User: The target is the HicA protein from Desulfolutivibrio sp.: MNRKHTRTLGEIFTKPTRASIRFDDAVGLFSALGGTVTQRAGSRVAFILAGKVLVLHRPHPSPVMDKGAVEDMRVFLSLCGINP
The starting binder is a nanobody: EVQLVESGGGLVQAGGSLRLFCAASGFTSSGRLVAWLRQAPGKRREWVALILSGGDTDYADSVKDRFTISRDNAKNTVSLQMNSLKPEDTAIYFCARMDDSLKLLWGQGTQVTVSS

The two are predicted to dock like this:
């Protein structure tokens, strides 16, 4: 985990929910946590960590996650035992 | 006070069905991602199913095509329809949800016992 990954994790757990978190920064965070991120059909991206799977849609054309996706990822990370 | 209450568990024969319910109270925000987890005797708690804020669902491979998670926003409930039950599905089932303080919570659980 580098400084950028730590910042991204903190942003995911920030209230109120941010609309500025880049999807690819979340991908980098998952990889640094030992997870796997794989492309699926269409815009779907699977985040796999601790034997659990979360599927989100890659935002387009915007590079940032919508607030709902951030909140879903927050819960998923908590289910995997990851907290800031 | 924030509470989650699981219900609908019971004893059922293999091949049977049950529907579990998760009722939430005391939350100020509408439910986002909600998960069903289960814990069998002597085993770690494992995930079963997820329903995302947008309604998309995902399942553990062991229950895929047999279990269906759904949400009723009007009743603020989440349910888990379990079909074609197997003895291996025997466990305490928990629903998990994040509170407004960003803490992951679950209730006391509901026992599902599947006899052969």
């Amino acid at each position: 985990m580098n400084r950028k990954h730590t910042r991204t994790l903190g942003e995911i757990f920030t209230k109120p929910t941010r609309a500025s978190i880049r999807f690819d920064d979340a991908v980098g965070l998952f990889s640094a946590l030992g997870g796997t991120v794989t492309q699926r059909a269409g815009s779907r991206v699977a985040f796999i960590l601790a034997g659990k799977v979360l599927v989100l849609h890659r935002p387009h054309p915007s590079p940032v996650m919508d607030k709902g996706a951030v909140e879903d990822m927050r819960v998923f990370l908590s289910l995997c035992g990851i907290n800031p | 006070e924030v509470q989650l209450v699981e219900s609908g568990g019971g004893l059922v024969q293999a091949g049977g069905s049950l529907r579990l319910f998760c009722a939430a109270s005391g939350f100020t925000s509408s439910g986002r991602l909600v998960a069903w987890l289960r814990q069998a005797p002597g085993k770690r708690r494992e995930w079963v199913a997820l329903i995302l804020s947008g309604g998309d669902t995902d399942y553990a491979d062991s229950v895929k095509d047999r279990f269906t998670i759904s949400r009723d926003n009007a009743k603020n409930t989440v349910s888990l329809q379990m079909n074609s039950l197997k003895p291996e599905d025997t466990a305490i089932y928990f629903c998990a949800r994040m509170d407004d303080s960003l803490k992951l919570l679950w209730g006391q659980g509901t026992q599902v016992t599947v006899s052969s």
How does it sit on the target?

Advisor: It covers a target helix and the neighbouring strand. Numbering sequentially along each chain, binder Leu33, Ala35, Leu50, Met98 and Leu104 lie against the helix around Val75, Phe76 and Leu79, while binder Trp47 meets the strand at Lys52. Binder Arg32 pairs with target Glu71, Ser53 hydrogen-bonds to target Asp72, and CDR3 reaches target Phe13 and Lys15. All structures and outcomes here come from computer prediction, with no assay behind them.

User: With that design as the template, does p.Asp56Gly weaken binding? In CDR2, Asp56 only grazes target His57.

Advisor: Yes, the mutant is predicted to be much weaker, and it has no reliable pose. So slight a contact hardly explains that; glycine may make the loop too flexible.

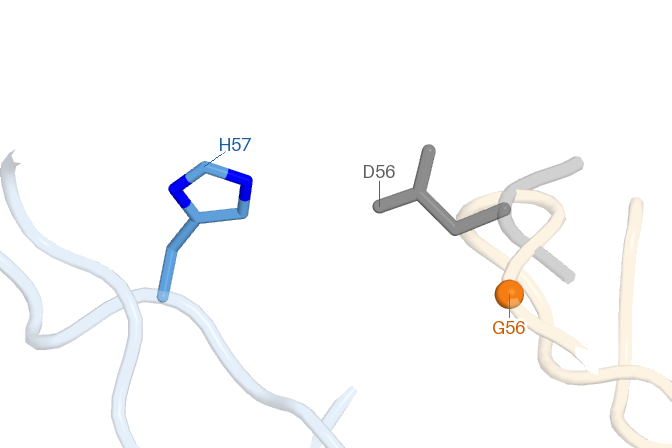
The p.Asp56Gly swap near target His57, with the old side chain gray, the new one orange and target residues blue. In every panel, a dashed line is a polar contact in that particular model; only those that persist from model to model count as bonds in the text.

User: Ala35, in CDR1, rests against target Leu79. Is binding better after p.Ala35Val?

Advisor: No, it is predicted to be far worse. The model cannot place the mutant with confidence. Valine's branched side chain probably needs more room than this spot allows.

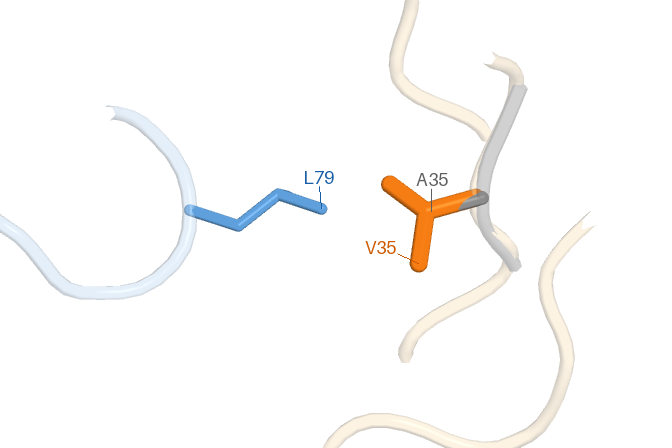
The p.Ala35Val mutant laid onto the earlier design's pose, beside target Leu79.

User: Leu50, in CDR2, sits against target Phe76. Is p.Leu50Val a gain or a loss?

Advisor: Seemingly a large loss in predicted binding, with no dependable pose. Valine is still hydrophobic, but it is shorter and branches nearer the backbone, so it may not fit against the aromatic ring.

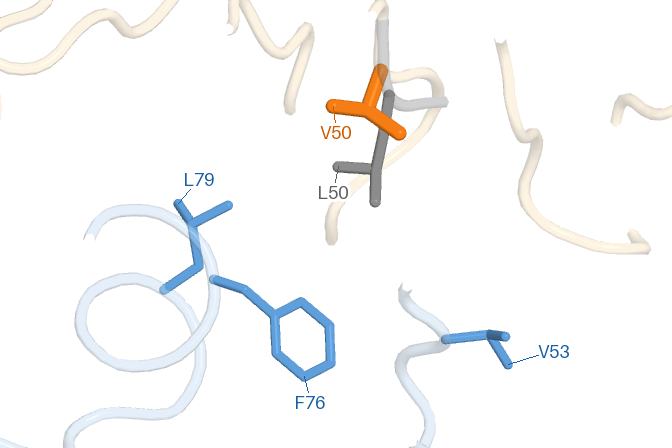
The p.Leu50Val swap with target Val53, Phe76 and Leu79.

User: Asp58, in CDR2, brushes target Val53, Leu54 and Val55. What does p.Asp58Asn do to affinity?

Advisor: It raises the predicted affinity, and this mutant becomes the template. Asn58 lies against target Val55 and hydrogen-bonds to its backbone. A neutral amide plausibly costs less to bury beside this hydrophobic strand than a charged carboxylate.

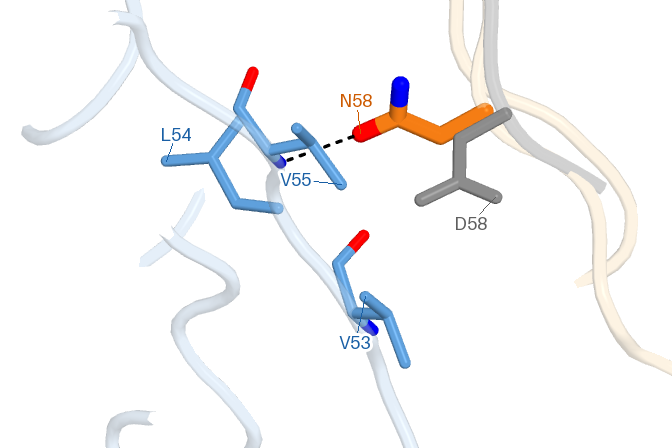
The p.Asp58Asn swap with target Val53, Leu54 and Val55.

User: Thr28, in CDR1, has no lasting contact with the target. Does p.Thr28Ser favour binding or disfavour it?

Advisor: Neither, the prediction suggests, so the template stays. Ser28 is also clear of the target, where losing a methyl group probably matters little.

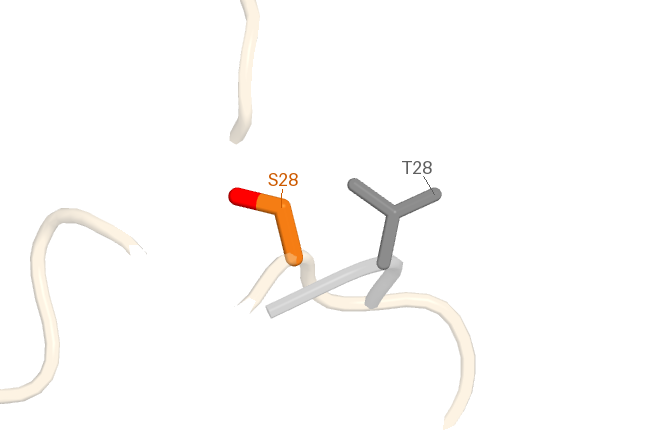
The p.Thr28Ser swap, with no target residue near enough to draw.

User: Leu102, in CDR3, nestles among target Phe13, Lys15 and Arg74. Does p.Leu102Ile make a weaker binder?

Advisor: Not weaker, just about equivalent in the model, and the swap is not kept. Ile102 touches the same residues. The ring and the long carbon stems of lysine and arginine seem to accept either shape.

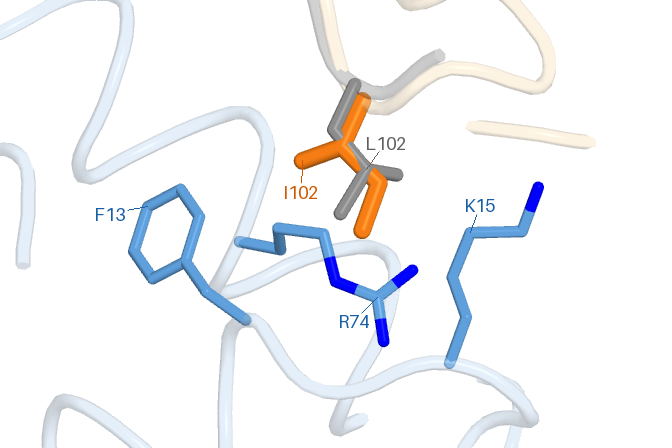
The p.Leu102Ile swap with target Phe13, Lys15 and Arg74.

User: Is binding better with p.Ala35Val, p.Leu50Ile and p.Asp100Leu together? Ala35 touches target Leu79, Leu50 touches Phe76, and the backbone of Asp100 in CDR3 hydrogen-bonds to Lys15.

Advisor: No, predicted binding is far worse, and no trustworthy pose emerges. Val35 was damaging alone and could be enough to explain this, so the other swaps cannot be judged.

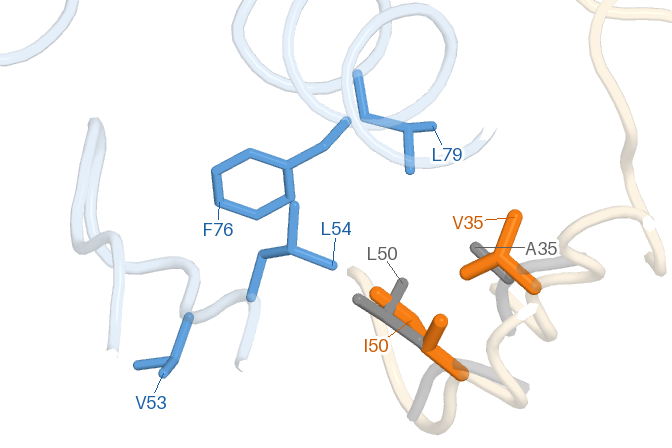
The p.Leu50Ile and p.Ala35Val swaps with target Val53, Leu54, Phe76 and Leu79.

User: Ser53, in CDR2, hydrogen-bonds to target Asp72 through both side chain and backbone, and also to the backbone of Gly68. Is p.Ser53Asp a gain or a loss?

Advisor: A heavy loss, by the prediction. Asp53 makes none of those bonds and only skims target Asp72. The likely cause is that a small hydrogen-bond donor gives way to a carboxylate, which cannot donate and repels its former partner.

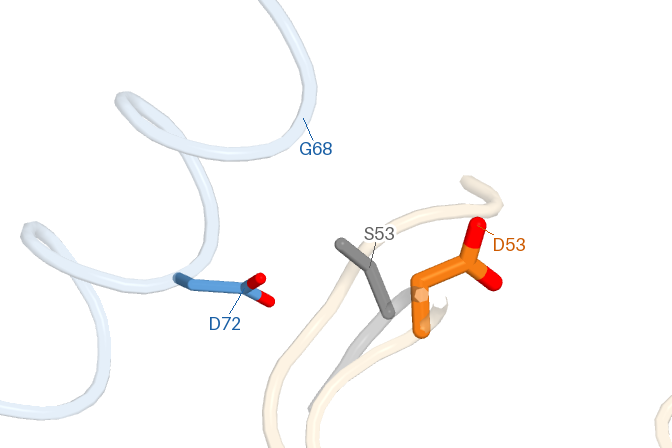
The p.Ser53Asp swap with target Gly68 and Asp72.

User: In this template, Arg32 in CDR1 only just reaches target Glu71. What does p.Arg32Lys do to affinity?

Advisor: It lowers the computed affinity, so the template stands. Lys32 forms a salt bridge with target Glu71, but binder Leu50 loses its contact with target Phe76. Perhaps the binder shifts in this setting, giving up packing worth more than the charge pair.

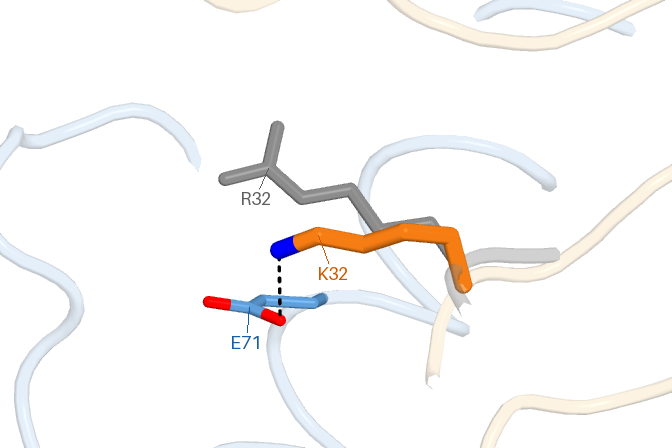
The p.Arg32Lys swap with target Glu71.

User: Do p.Leu33Tyr, p.Ala96Tyr and p.Leu104Met together favour binding? Leu33 in CDR1 lies on target Asp72 and Val75. In CDR3, Ala96 grazes target Leu79, and Leu104 lies on Ser78 and Leu79.

Advisor: They strongly disfavour it in the model, which finds no convincing pose. The bulky tyrosines may crowd the target helix, though no single swap can be blamed.

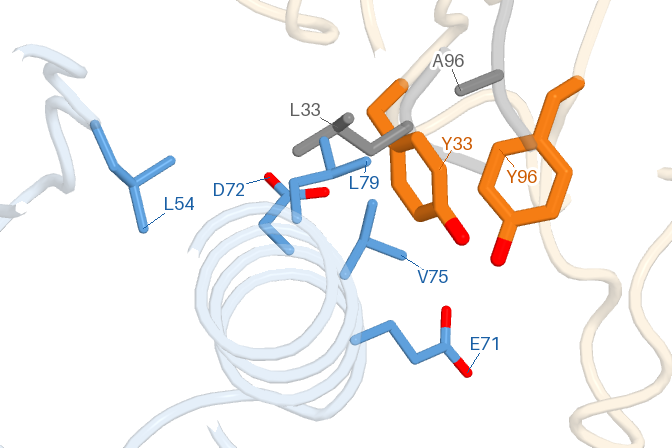
The p.Leu33Tyr and p.Ala96Tyr swaps with target Leu54, Glu71, Asp72, Val75 and Leu79.

User: Does p.Ala96Gly by itself weaken binding, given that light touch on target Leu79?

Advisor: Yes, the mutant is expected to be far weaker, and its placement is uncertain. The contact alone explains little. Alanine may steady the base of CDR3 in a way glycine cannot.

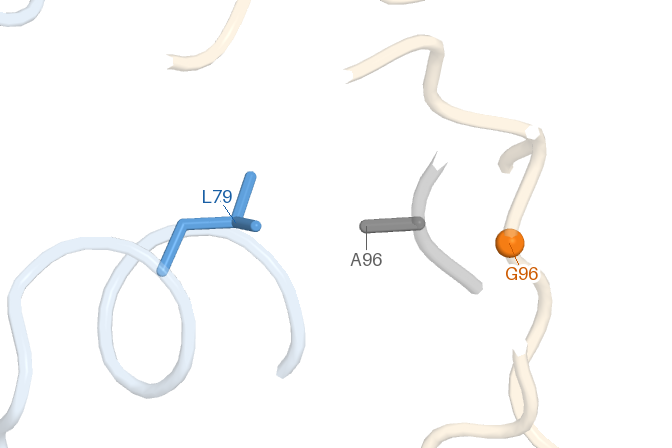
The p.Ala96Gly swap with target Leu79.

User: Is binding better with p.Leu50Asn, p.Asp56Arg and p.Leu104Ser? Leu50 meets target Phe76, Asp56 skims His57, and Leu104 covers Ser78 and Leu79.

Advisor: No, it is computed to be much worse, without a credible pose. Putting polar side chains in place of these leucines probably spoils the hydrophobic face, but their effects cannot be separated from that of Arg56.

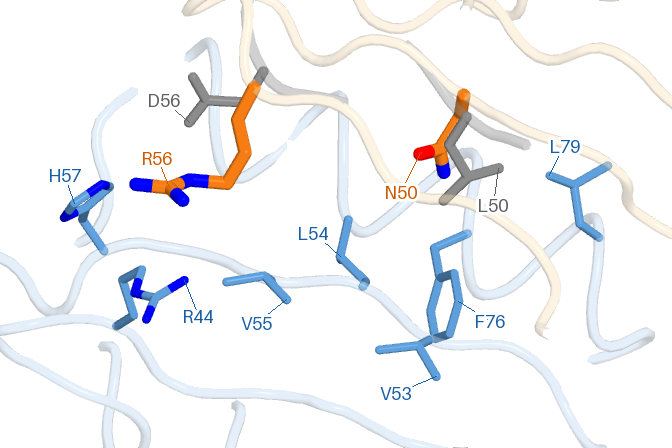
The p.Asp56Arg and p.Leu50Asn swaps with target Arg44, Val53, Leu54, Val55, His57, Phe76 and Leu79.

User: Leu52, in CDR2, leans on target Leu54 and Asp72. Is p.Leu52Asp a gain or a loss?

Advisor: A predicted gain, and this mutant is the new template. Asp52 sits close to the like charge of target Asp72. Binder Asn58 moves onto target Val53, losing its packing and hydrogen bond with Val55, and binder Leu37 comes away from target Leu79. The binder seems to resettle, but these contacts do not explain the improvement.

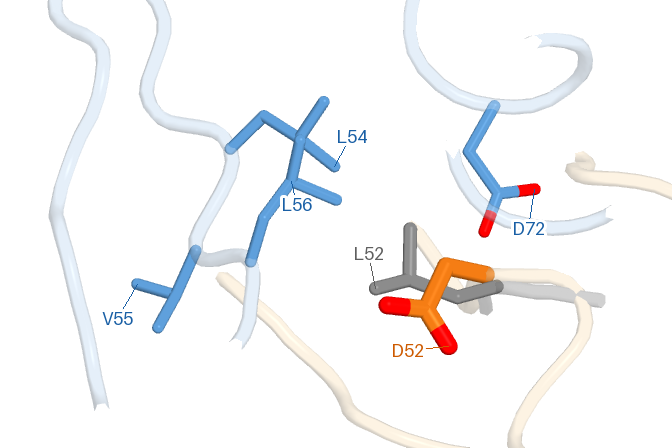
The p.Leu52Asp swap with target Leu54, Val55, Leu56 and Asp72.

User: What does p.Thr28Ser do to affinity on this template, where Thr28 still makes no regular target contact?

Advisor: Nothing meaningful; predicted affinity holds steady, and Thr28 stays. Serine again makes no contact, consistent with a position outside the interface.

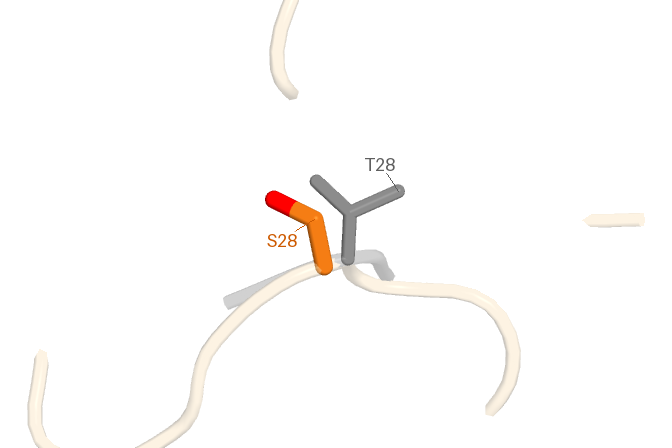
The p.Thr28Ser swap, with no target residue in drawing range.

User: Its CDR1 neighbour Ser29 also has no stable target contact. Does p.Ser29Leu favour binding or disfavour it?

Advisor: It disfavours it in the model and is dropped. Leu29 does not engage the target either, so contacts offer no explanation. An altered loop shape is one possibility.

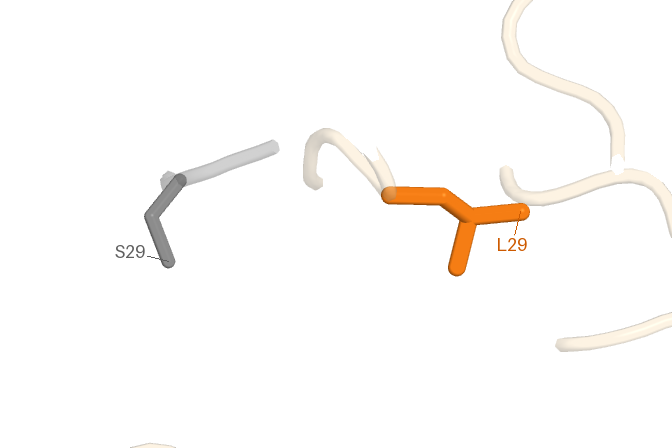
The p.Ser29Leu swap, with the old binder laid onto the new pose and no target residue near enough to draw.

User: Do p.Arg32Lys, p.Gly54Lys and p.Gly55Asp together weaken binding? Arg32 now has a salt bridge with target Glu71. In CDR2, Gly54 brushes target Asp72, and Gly55 has no persistent contact.

Advisor: Not weaker; the mutant is predicted to be stronger, and it becomes the template. Lys32 keeps the bridge to target Glu71, Lys54 adds one to target Asp66, and Asp55 stays clear. The added charge pair is a plausible reason, especially as Lys32 alone hurt an earlier template, but no mutant isolates it.

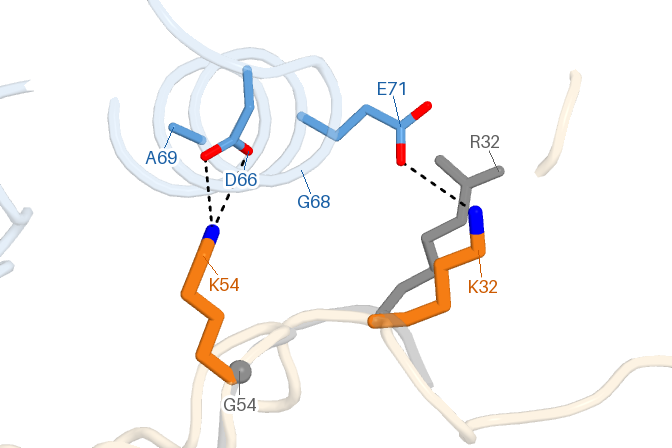
The p.Arg32Lys and p.Gly54Lys swaps with target Asp66, Gly68, Ala69 and Glu71.

User: Is binding better with p.Asn58Asp, p.Ser101Glu and p.Leu102Arg? Asn58 rests on target Val53. In CDR3, Ser101 grazes target Lys15, and Leu102 sits among Phe13, Lys15 and Arg74.

Advisor: No, it is predicted to be far worse, despite new bonds. Asp58 stays on target Val53 and hydrogen-bonds to the Val55 backbone, and Glu101 forms a salt bridge with target Lys15. Arg102 keeps the leucine's neighbours and hydrogen-bonds to the backbone of target Phe13. Restoring the charge at 58, or placing arginine beside positive residues, may cost more than those bonds return; the swaps cannot be disentangled.

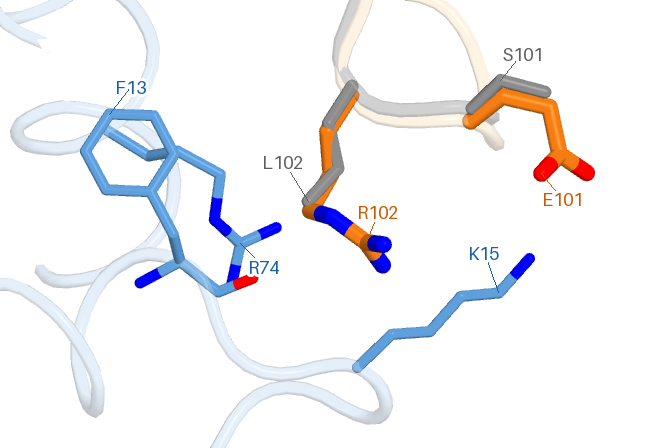
The p.Leu102Arg and p.Ser101Glu swaps with target Phe13, Lys15 and Arg74.

User: Which design comes out best overall?

Advisor: The one carrying p.Arg32Lys, p.Leu52Asp, p.Gly54Lys, p.Gly55Asp and p.Asp58Asn. It is predicted to bind far better than the starting design, with a confidently modelled interface.

Its sequence is: EVQLVESGGGLVQAGGSLRLFCAASGFTSSGKLVAWLRQAPGKRREWVALIDSKDDTNYADSVKDRFTISRDNAKNTVSLQMNSLKPEDTAIYFCARMDDSLKLLWGQGTQVTVSS

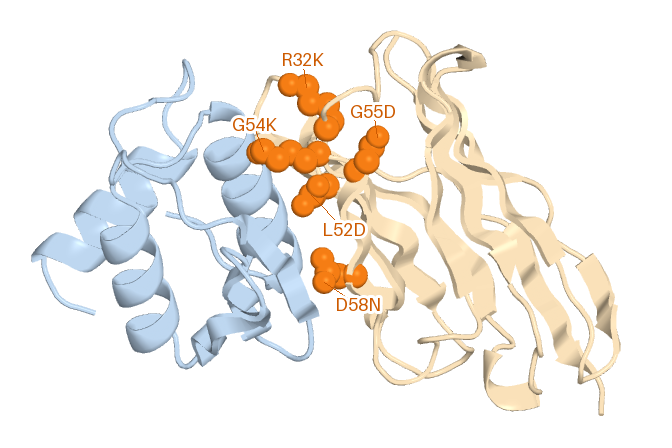
The whole final complex, with the target pale blue, the binder pale orange and side chains that differ from the start as orange spheres.

User: What does this target want from a binder?

Advisor: The predictions favour a close-fitting hydrophobic face against target Val75, Phe76 and Leu79: leucine at binder position 50 and alanine at 35 and 96, alongside Leu33, Met98 and Leu104, which were not tested singly. Binder Trp47 and a neutral Asn58 cover the target strand, and either leucine or isoleucine at 102 suits target Phe13, Lys15 and Arg74.

At the acidic patch, they favour the small donor Ser53 for target Asp72. The best design also has positive side chains at 32 and 54 facing target Glu71 and Asp66, although their individual worth is unsettled. Asp52 is preferred to leucine for reasons that remain unclear.

The predictions argue against valine at 35 or 50, glycine at 56 or 96, aspartate at 53 and leucine at 29. They also counsel caution with bulky or polar replacements in the hydrophobic face, and with judging a swap by its new salt bridges or hydrogen bonds alone.